Reshaping a nanobody against Pichia PCC1

The site on PCC1, a subunit of the Pichia EKC/KEOPS complex, poses a mixed chemical problem: exposed hydrocarbon and aromatic side chains on its helices lie among acidic and polar groups. A binder has to cover the greasy surface while accommodating the charges around it. All structures and binding outcomes here are computed, not measured.

Target sequence: MPFPVSVQVNIPFGSIEQARIARDALRPDPVLKSDQSSLEYSVQDSQLNISVRGVDDRIVRVSVNNVLENLKTIIECFEVFSQSG

Starting nanobody: QVQLQESGGGLVQTGGSLRLSCKASGRSFSIIFVAWSRQAPGKQREFVASIIWRDGSTYYSGSVKGRFTVSRDNAKETVYLQMNDLKPEDSAVYYCAALIRLRHRSGPRFGLYWGRGTQVTVSS

Predicted structure:
């Protein structure tokens, strides 16, 4: 098993459209791949599900932290634009 | 570094039309999501319309639905807001804002960028 360590992150959004935007934004560049980790994204209803796998705890922690930082920015964007008058 | 620039604002009579543009420029970026907001003096900024870049899906506030249309030109990295049947209450500074994905060797980096705004004034 090349990636024995895994973490699941499940994020509810206000709509399926928001979840899809977040998924598409977070996808890694197709040119780059890692022998140390993988990320898989799926959307169900309005929930973004992220599977983070890696060779050890440190790699998975770094990947999860990076994903969460990016999610913070995306969520802040949605909050700004969902503030309708 | 990415910059957004709005254009197309101006003075128009009630019932008239304007088309606003928002052009993104910079290096090594992808547009994810663009929104138009507006702010009249002494009022809070309000959402107007948005578009998801990848598939062109659009969303509108209730106050503009049916009168405004947002669209995009992928080749020019430009978003448009076509405003029809304008009313005095549509008068405001209109801002575009974009969620931008920046290329980075350790993974994508994201930022929310704002333009400087363009004035729309609708006279009676």
């Amino acid at each position: 098993m090349p990636f024995p360590v895994s973490v699941q992150v499940n994020i509810p959004f206000g709509s399926i459209e928001q979840a899809r935007i977040a998924r598409d934004a977070l996808r890694p560049d197709p040119v780059l791949k890692s022998d140390q980790s993988s990320l898989e994204y799926s959307v169900q209803d309005s929930q973004l599900n992220i599977s983070v796998r890696g060779v050890d705890d440190r790699i998975v922690r770094v990947s999860v932290n990076n994903v969460l930082e990016n999610l913070k920015t995306i969520i802040e964007c949605f909050e700004v634009f969902s503030q309708s008058g | 570094q990415v910059q957004l620039q709005e254009s197309g604002g101006g003075l128009v009579q009630t019932g008239g039309s304007l088309r606003l543009s928002c052009k993104a420029s910079g290096r090594s970026f992808s547009i994810i999501f663009v929104a138009w907001s507006r702010q009249a003096p002494g009022k809070q900024r309000e959402f107007v319309a948005s578009i998801i870049w990848r598939d062109g899906s659009t969303y509108y506030s209730g106050s503009v639905k049916g009168r405004f249309t947002v669209s995009r030109d992928n080749a020019k990295e430009t978003v448009y807001l076509q405003m029809n049947d304008l009313k005095p209450e549509d008068s405001a500074v209109y801002y575009c804002a974009a969620l931008i994905r920046l290329r980075h060797r350790s993974g994508p980096r994201f930022g929310l960028y704002w333009g400087r705004g363009t004035q729309v004034t609708v006279s009676s």

Numbering runs sequentially along each chain, without an antibody scheme. Each candidate carries replacements in the binder and is compared with the incumbent, the best design so far, which changes only when it is beaten.

Candidate 1, arginine 54 to lysine, tyrosine 59 to proline, arginine 101 to tyrosine and leucine 112 to arginine, versus the starting design: predicted far worse. No reliable complex emerges. The original residues meet the target's Asp24, Glu17, Arg27 backbone and Cys77/Val80/Phe81 patch, respectively. Putting a charge on that nonpolar patch could be costly, but no single replacement can be blamed.

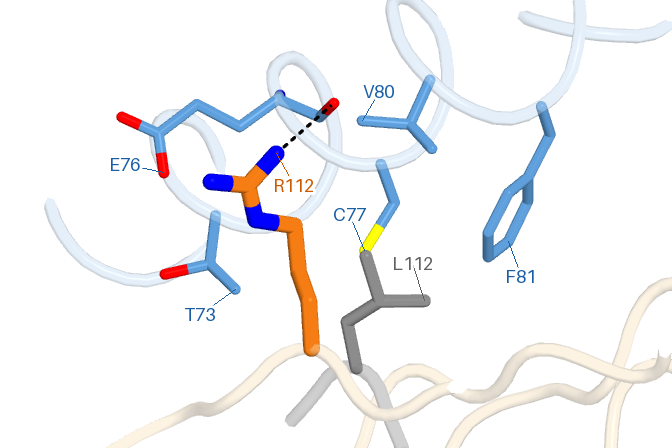
Leucine 112 to arginine near target Cys77, Val80 and Phe81, with the old side chain gray, the new one orange and target residues blue. Here and below, any dashes link polar atoms that lie close in one sampled model; the text follows the consensus of the predictions, so the two can differ.

Candidate 2, the tyrosine 59 to arginine variant, is expected to gain affinity and becomes the incumbent. In CDR2, Tyr59 rests against the target's Glu17, whereas arginine only grazes it in this model. Attraction between opposite charges may help, though the contacts alone do not explain the gain.

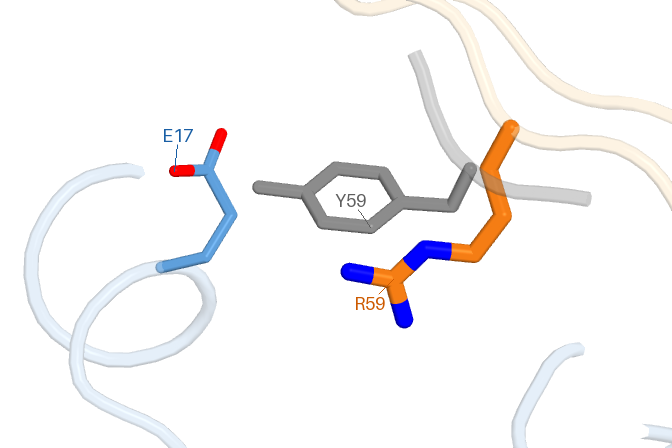
Tyrosine 59 to arginine beside target Glu17.

Candidate 3 combines arginine 54 to lysine, leucine 99 to valine, arginine 103 to histidine and glycine 111 to asparagine, and is predicted to bind far more loosely than the incumbent. It has no dependable pose. At stake are salt bridges from Arg54 and Arg103 to the target's Asp24 and Asp29, Leu99's packing on Cys77, and Gly111's light contact with Thr73. The individual effects cannot be separated.

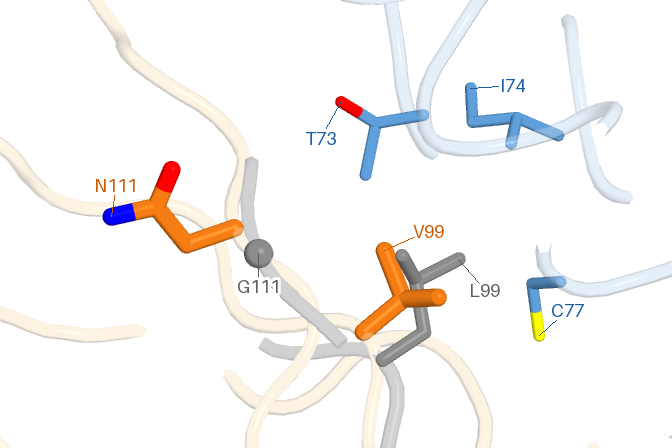
Leucine 99 to valine and glycine 111 to asparagine near target Thr73, Ile74 and Cys77.

In candidate 4, phenylalanine 110 to glutamate shifts predicted binding sharply for the worse. This CDR3 ring lies against the target's Ala25, Leu26, Asn70, Thr73 and Ile74, and with glutamate the model cannot settle on a complex. Burying a carboxylate in such a largely nonpolar hollow probably costs too much hydration.

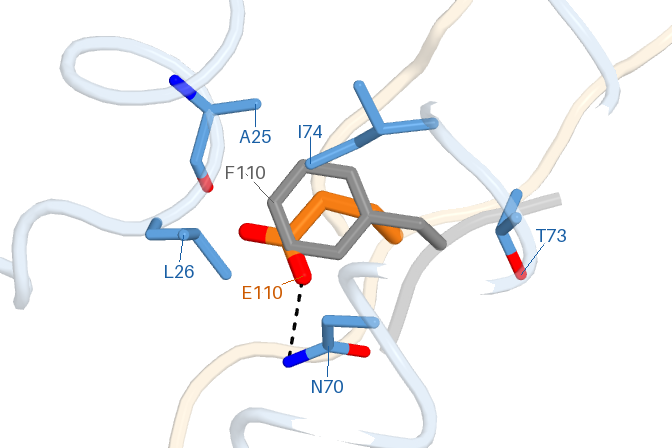
Phenylalanine 110 to glutamate among target Ala25, Leu26, Asn70, Thr73 and Ile74.

Candidate 5, alanine 97 to leucine, versus the incumbent: predicted worse. At the base of CDR3, alanine touches the target's Phe81, and leucine reaches Val80 as well. The binder's Phe33 and Leu112 pick up target Ile21 and Glu76, while its Trp114 loses Phe81. Leucine may disturb its neighbors' fit, despite the added contacts.

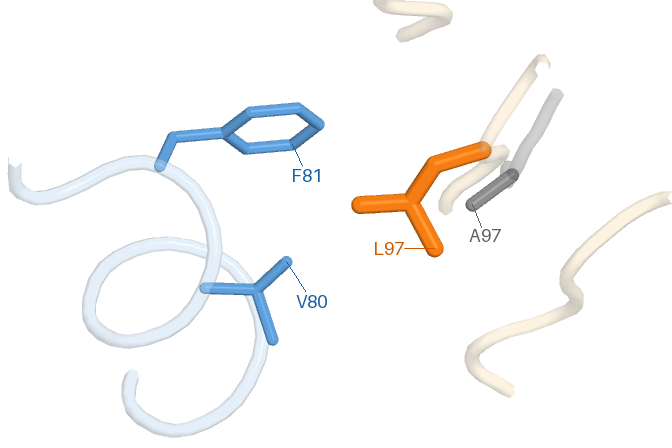
Alanine 97 to leucine beside target Val80 and Phe81.

Candidate 6, the alanine 97 to phenylalanine variant, is expected to roughly keep the incumbent's affinity, so alanine stays. The ring packs on the target's Cys77 instead of Phe81, and the binder's Leu112 again reaches Glu76. Since this larger residue is tolerated, bulk alone cannot explain leucine's result.

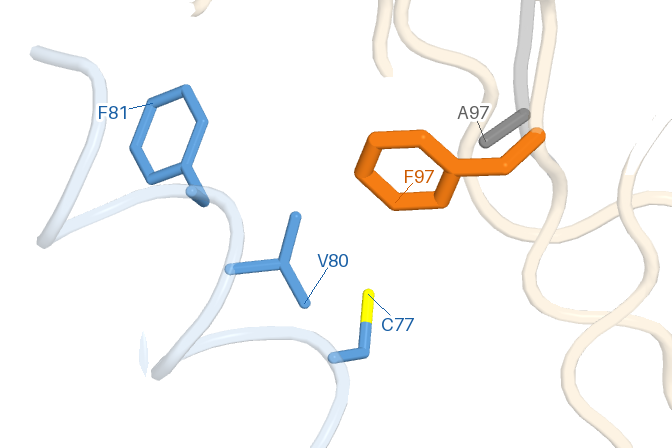
Alanine 97 to phenylalanine near target Cys77, Val80 and Phe81.

Candidate 7 tests proline 108 to glutamate, giving a looser predicted binder. In CDR3, Pro108 makes a backbone hydrogen bond to the target's Asn70. Glutamate only brushes Leu32, Asn66 and Asn70, although the backbone of the binder's Phe110 now bonds to Asn70. An acid may be unwelcome on a face that also carries the target's Glu69.

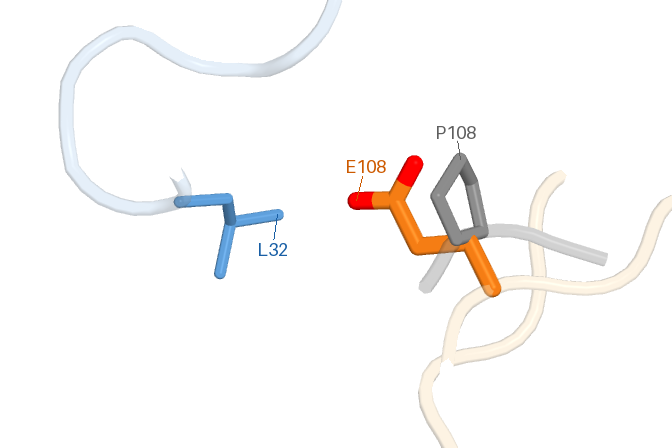
Proline 108 to glutamate near target Leu32.

In candidate 8, arginine 101 to glutamate moves predicted binding strongly in the unfavorable direction. From CDR3, Arg101 hydrogen-bonds to the backbone of the target's Arg27, and the variant yields no trustworthy pose. Glutamate cannot donate a hydrogen bond to a backbone carbonyl, and the target's Asp24 and Asp29 may repel it.

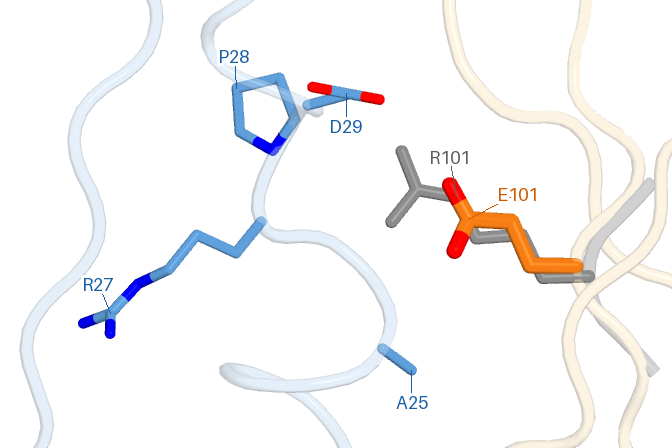
Arginine 101 to glutamate near target Ala25, Arg27, Pro28 and Asp29.

Candidate 9, arginine 54 to lysine, versus the incumbent: predicted equivalent, and arginine stays. Both side chains form a salt bridge from CDR2 to the target's Asp24, so either positive group appears to serve. This replacement alone is therefore unlikely to account for candidates 1 and 3.

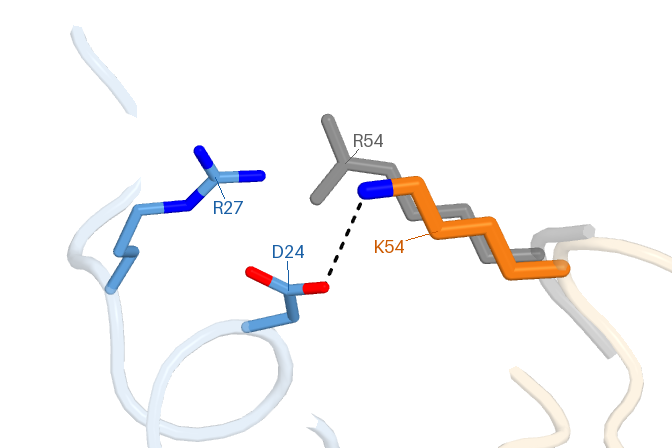
Arginine 54 to lysine beside target Asp24 and Arg27.

Candidate 10, the alanine 35 to glycine variant, is expected to gain affinity and is carried forward. Alanine packs from CDR1 on the target's Phe81, which glycine scarcely reaches, and the binder's Trp114 also loses that ring. Removing the methyl may give Phe81 room to settle, but the lost contacts do not themselves explain an improvement.

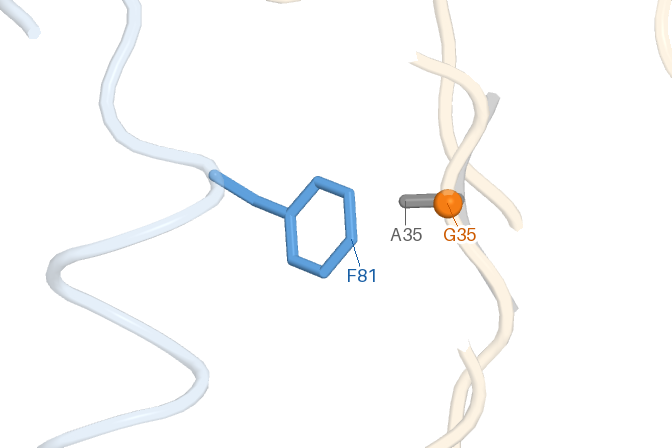
Alanine 35 to glycine beside target Phe81.

Candidate 11 tests arginine 59 to lysine, and is modelled to bind about as tightly as the incumbent, which stands. Arg59 by now forms a salt bridge with the target's Glu17. Lysine holds no steady contact, while the binder's Trp114 regains Phe81. That particular bridge seems dispensable, at least when the positive charge remains.

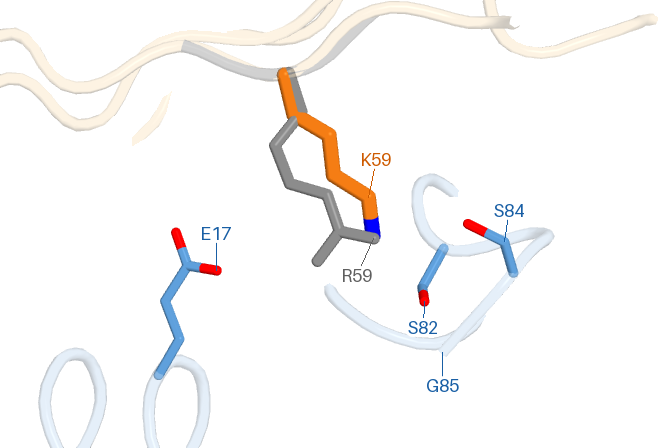
Arginine 59 to lysine near target Glu17, Ser82, Ser84 and Gly85.

In candidate 12, phenylalanine 110 to valine shifts predicted binding favorably, making a new incumbent. Valine keeps the target's Ala25 and Asn70, gives up Leu26, Thr73 and Ile74, and adds a backbone hydrogen bond to Asn70. The binder's Ile32 and Arg54 gain packing on Asp24, and its Phe33 on Ile21. A smaller residue that is still nonpolar may let the surrounding loops seat more closely.

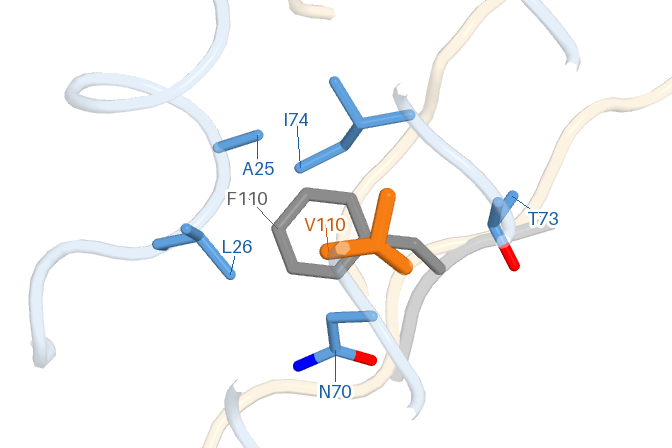
Phenylalanine 110 to valine among target Ala25, Leu26, Asn70, Thr73 and Ile74.

Candidate 13, arginine 103 to lysine, versus the incumbent: predicted equivalent, and not adopted. Lysine preserves this CDR3 position's salt bridge to the target's Asp29 and its packing on Leu32, and also leans on Asp29. Both long cations apparently do the same job.

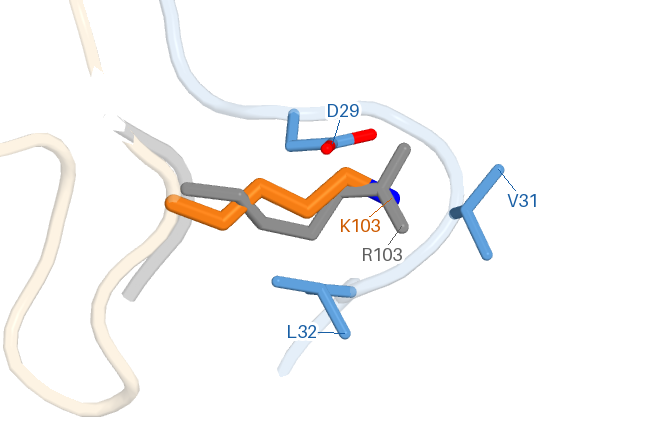
Arginine 103 to lysine near target Asp29, Val31 and Leu32.

Candidate 14, the leucine 99 to isoleucine variant, is expected to lose affinity. Leucine spans the target's Ile74 and Cys77 from CDR3, whereas isoleucine keeps only Cys77. The binder's Val110 gains a backbone hydrogen bond to Thr73, but its Ile52 loses Glu17 and its Arg101 loses a bond to the Ala25 backbone. Branching next to the main chain probably fits poorly here, a feature shared by candidate 3's valine.

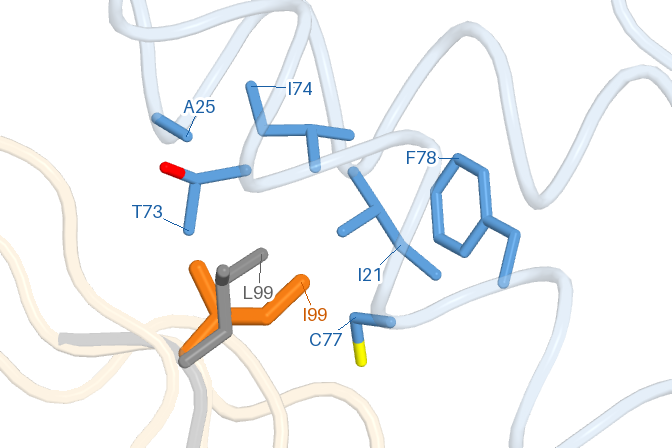
Leucine 99 to isoleucine near target Thr73, Ile74 and Cys77.

Candidate 15 tests isoleucine 32 to valine, and is predicted to bind about as well as the incumbent, so isoleucine remains. The shorter CDR1 side chain keeps the target's Ala25 and lets go of Asp24, suggesting that the latter contact contributes little.

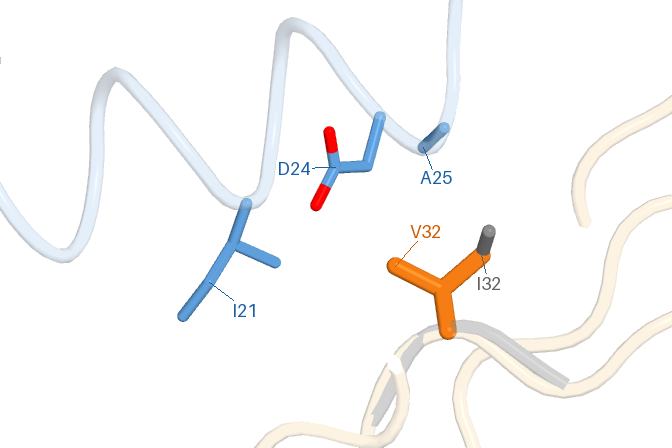
Isoleucine 32 to valine near target Ile21, Asp24 and Ala25.

In candidate 16, phenylalanine 33 to tyrosine, proline 108 to arginine, arginine 109 to phenylalanine and leucine 112 to phenylalanine together improve predicted binding, and all enter the incumbent. Tyr33 adds the target's Phe78 to Ile21, Cys77 and Phe81. Arg108 trades proline's backbone bonds to Asn66 and Asn70 for a salt bridge with Glu69. Phe109 packs on Leu26 and Asn70 and bonds to Asn70 through its backbone, where arginine only skimmed that residue. Phe112 extends coverage from Cys77 to Glu76, Val80 and Phe81.

Elsewhere, the binder's Ser50, Leu99 and His104 gain contacts with target Phe81, Thr73 and Asp29, respectively. Its Arg59 and Arg103 lose their salt bridges, and Arg54 its packing on Asp24. Wider aromatic coverage and the new ion pair plausibly outweigh these losses, but the credit belongs to the set.

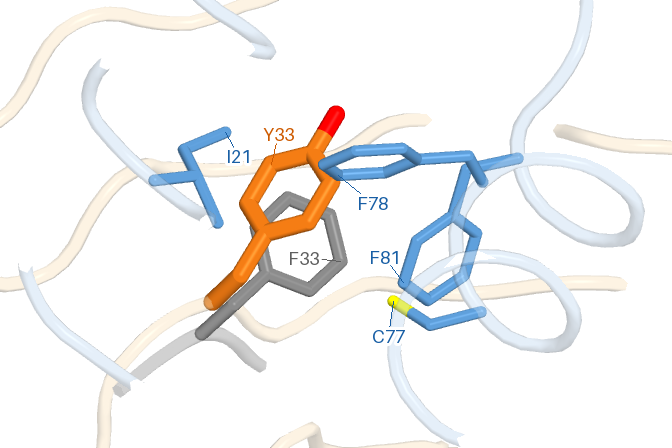
Phenylalanine 33 to tyrosine among target Ile21, Cys77, Phe78 and Phe81.

Candidate 17, tyrosine 33 to phenylalanine, serine 57 to alanine, serine 106 to proline and glycine 111 to alanine, versus the incumbent: predicted equivalent, and none is kept. Phe33 gives up the target's Ile21 and Phe78, while Pro106 firms up a slight contact with Leu32. Ala57 newly grazes Glu17, and Ala111, like glycine, hardly meets Thr73. The binder's Ser50 and Leu99 lose Phe81 and Thr73. Tyrosine seems nonessential in this combination, though gains and losses may cancel.

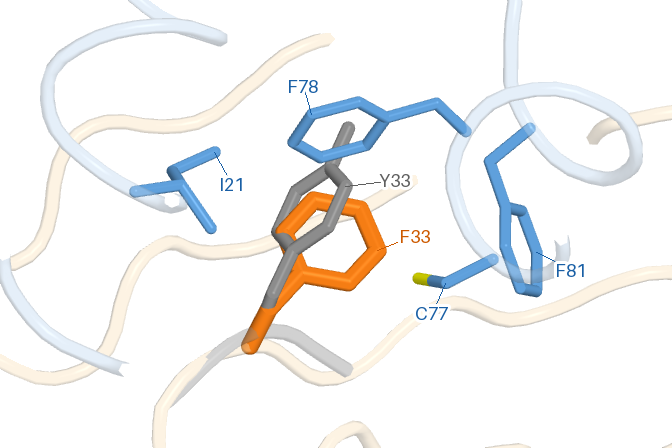
Tyrosine 33 to phenylalanine among target Ile21, Cys77, Phe78 and Phe81.

The best design overall is candidate 16, which is predicted to bind far better than the start and has a confidently modelled interface. It differs by Tyr33, Gly35, Arg59, Arg108, Phe109, Val110 and Phe112.

Final nanobody: QVQLQESGGGLVQTGGSLRLSCKASGRSFSIIYVGWSRQAPGKQREFVASIIWRDGSTRYSGSVKGRFTVSRDNAKETVYLQMNDLKPEDSAVYYCAALIRLRHRSGRFVGFYWGRGTQVTVSS

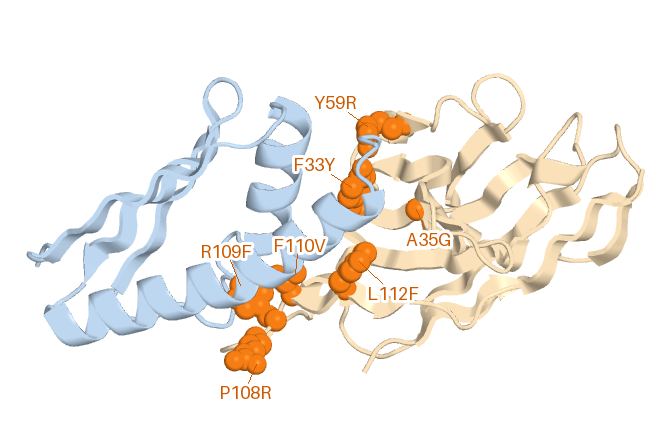
The final complex, with the target pale blue, the binder pale orange and side chains that differ from the start as orange spheres.

The predictions favor a nonpolar cover over the target's Ile21, Ile74, Cys77, Val80 and Phe81. The binder supplies it with aromatic rings at 33 and 112, leucine at 99, Ile52, and framework Phe47 and Trp114, while glycine is preferred to alanine at 35. Near target Ala25, Leu26 and Asn70, they favor a compact hydrophobic residue at 110, with Phe109 beside it in the best design and backbone hydrogen bonds to Asn70.

Around this core, the predictions favor positive side chains: arginine or lysine at 54 for the target's Asp24, either at 59, and Arg101 for the Ala25 and Arg27 backbone. Arg108 pairs with Glu69, though it was tested only in combination. They disfavor glutamate at 101, 108 and 110, isoleucine at 99 and leucine at 97. On this surface, shape and charge appear to matter more than simply adding contacts.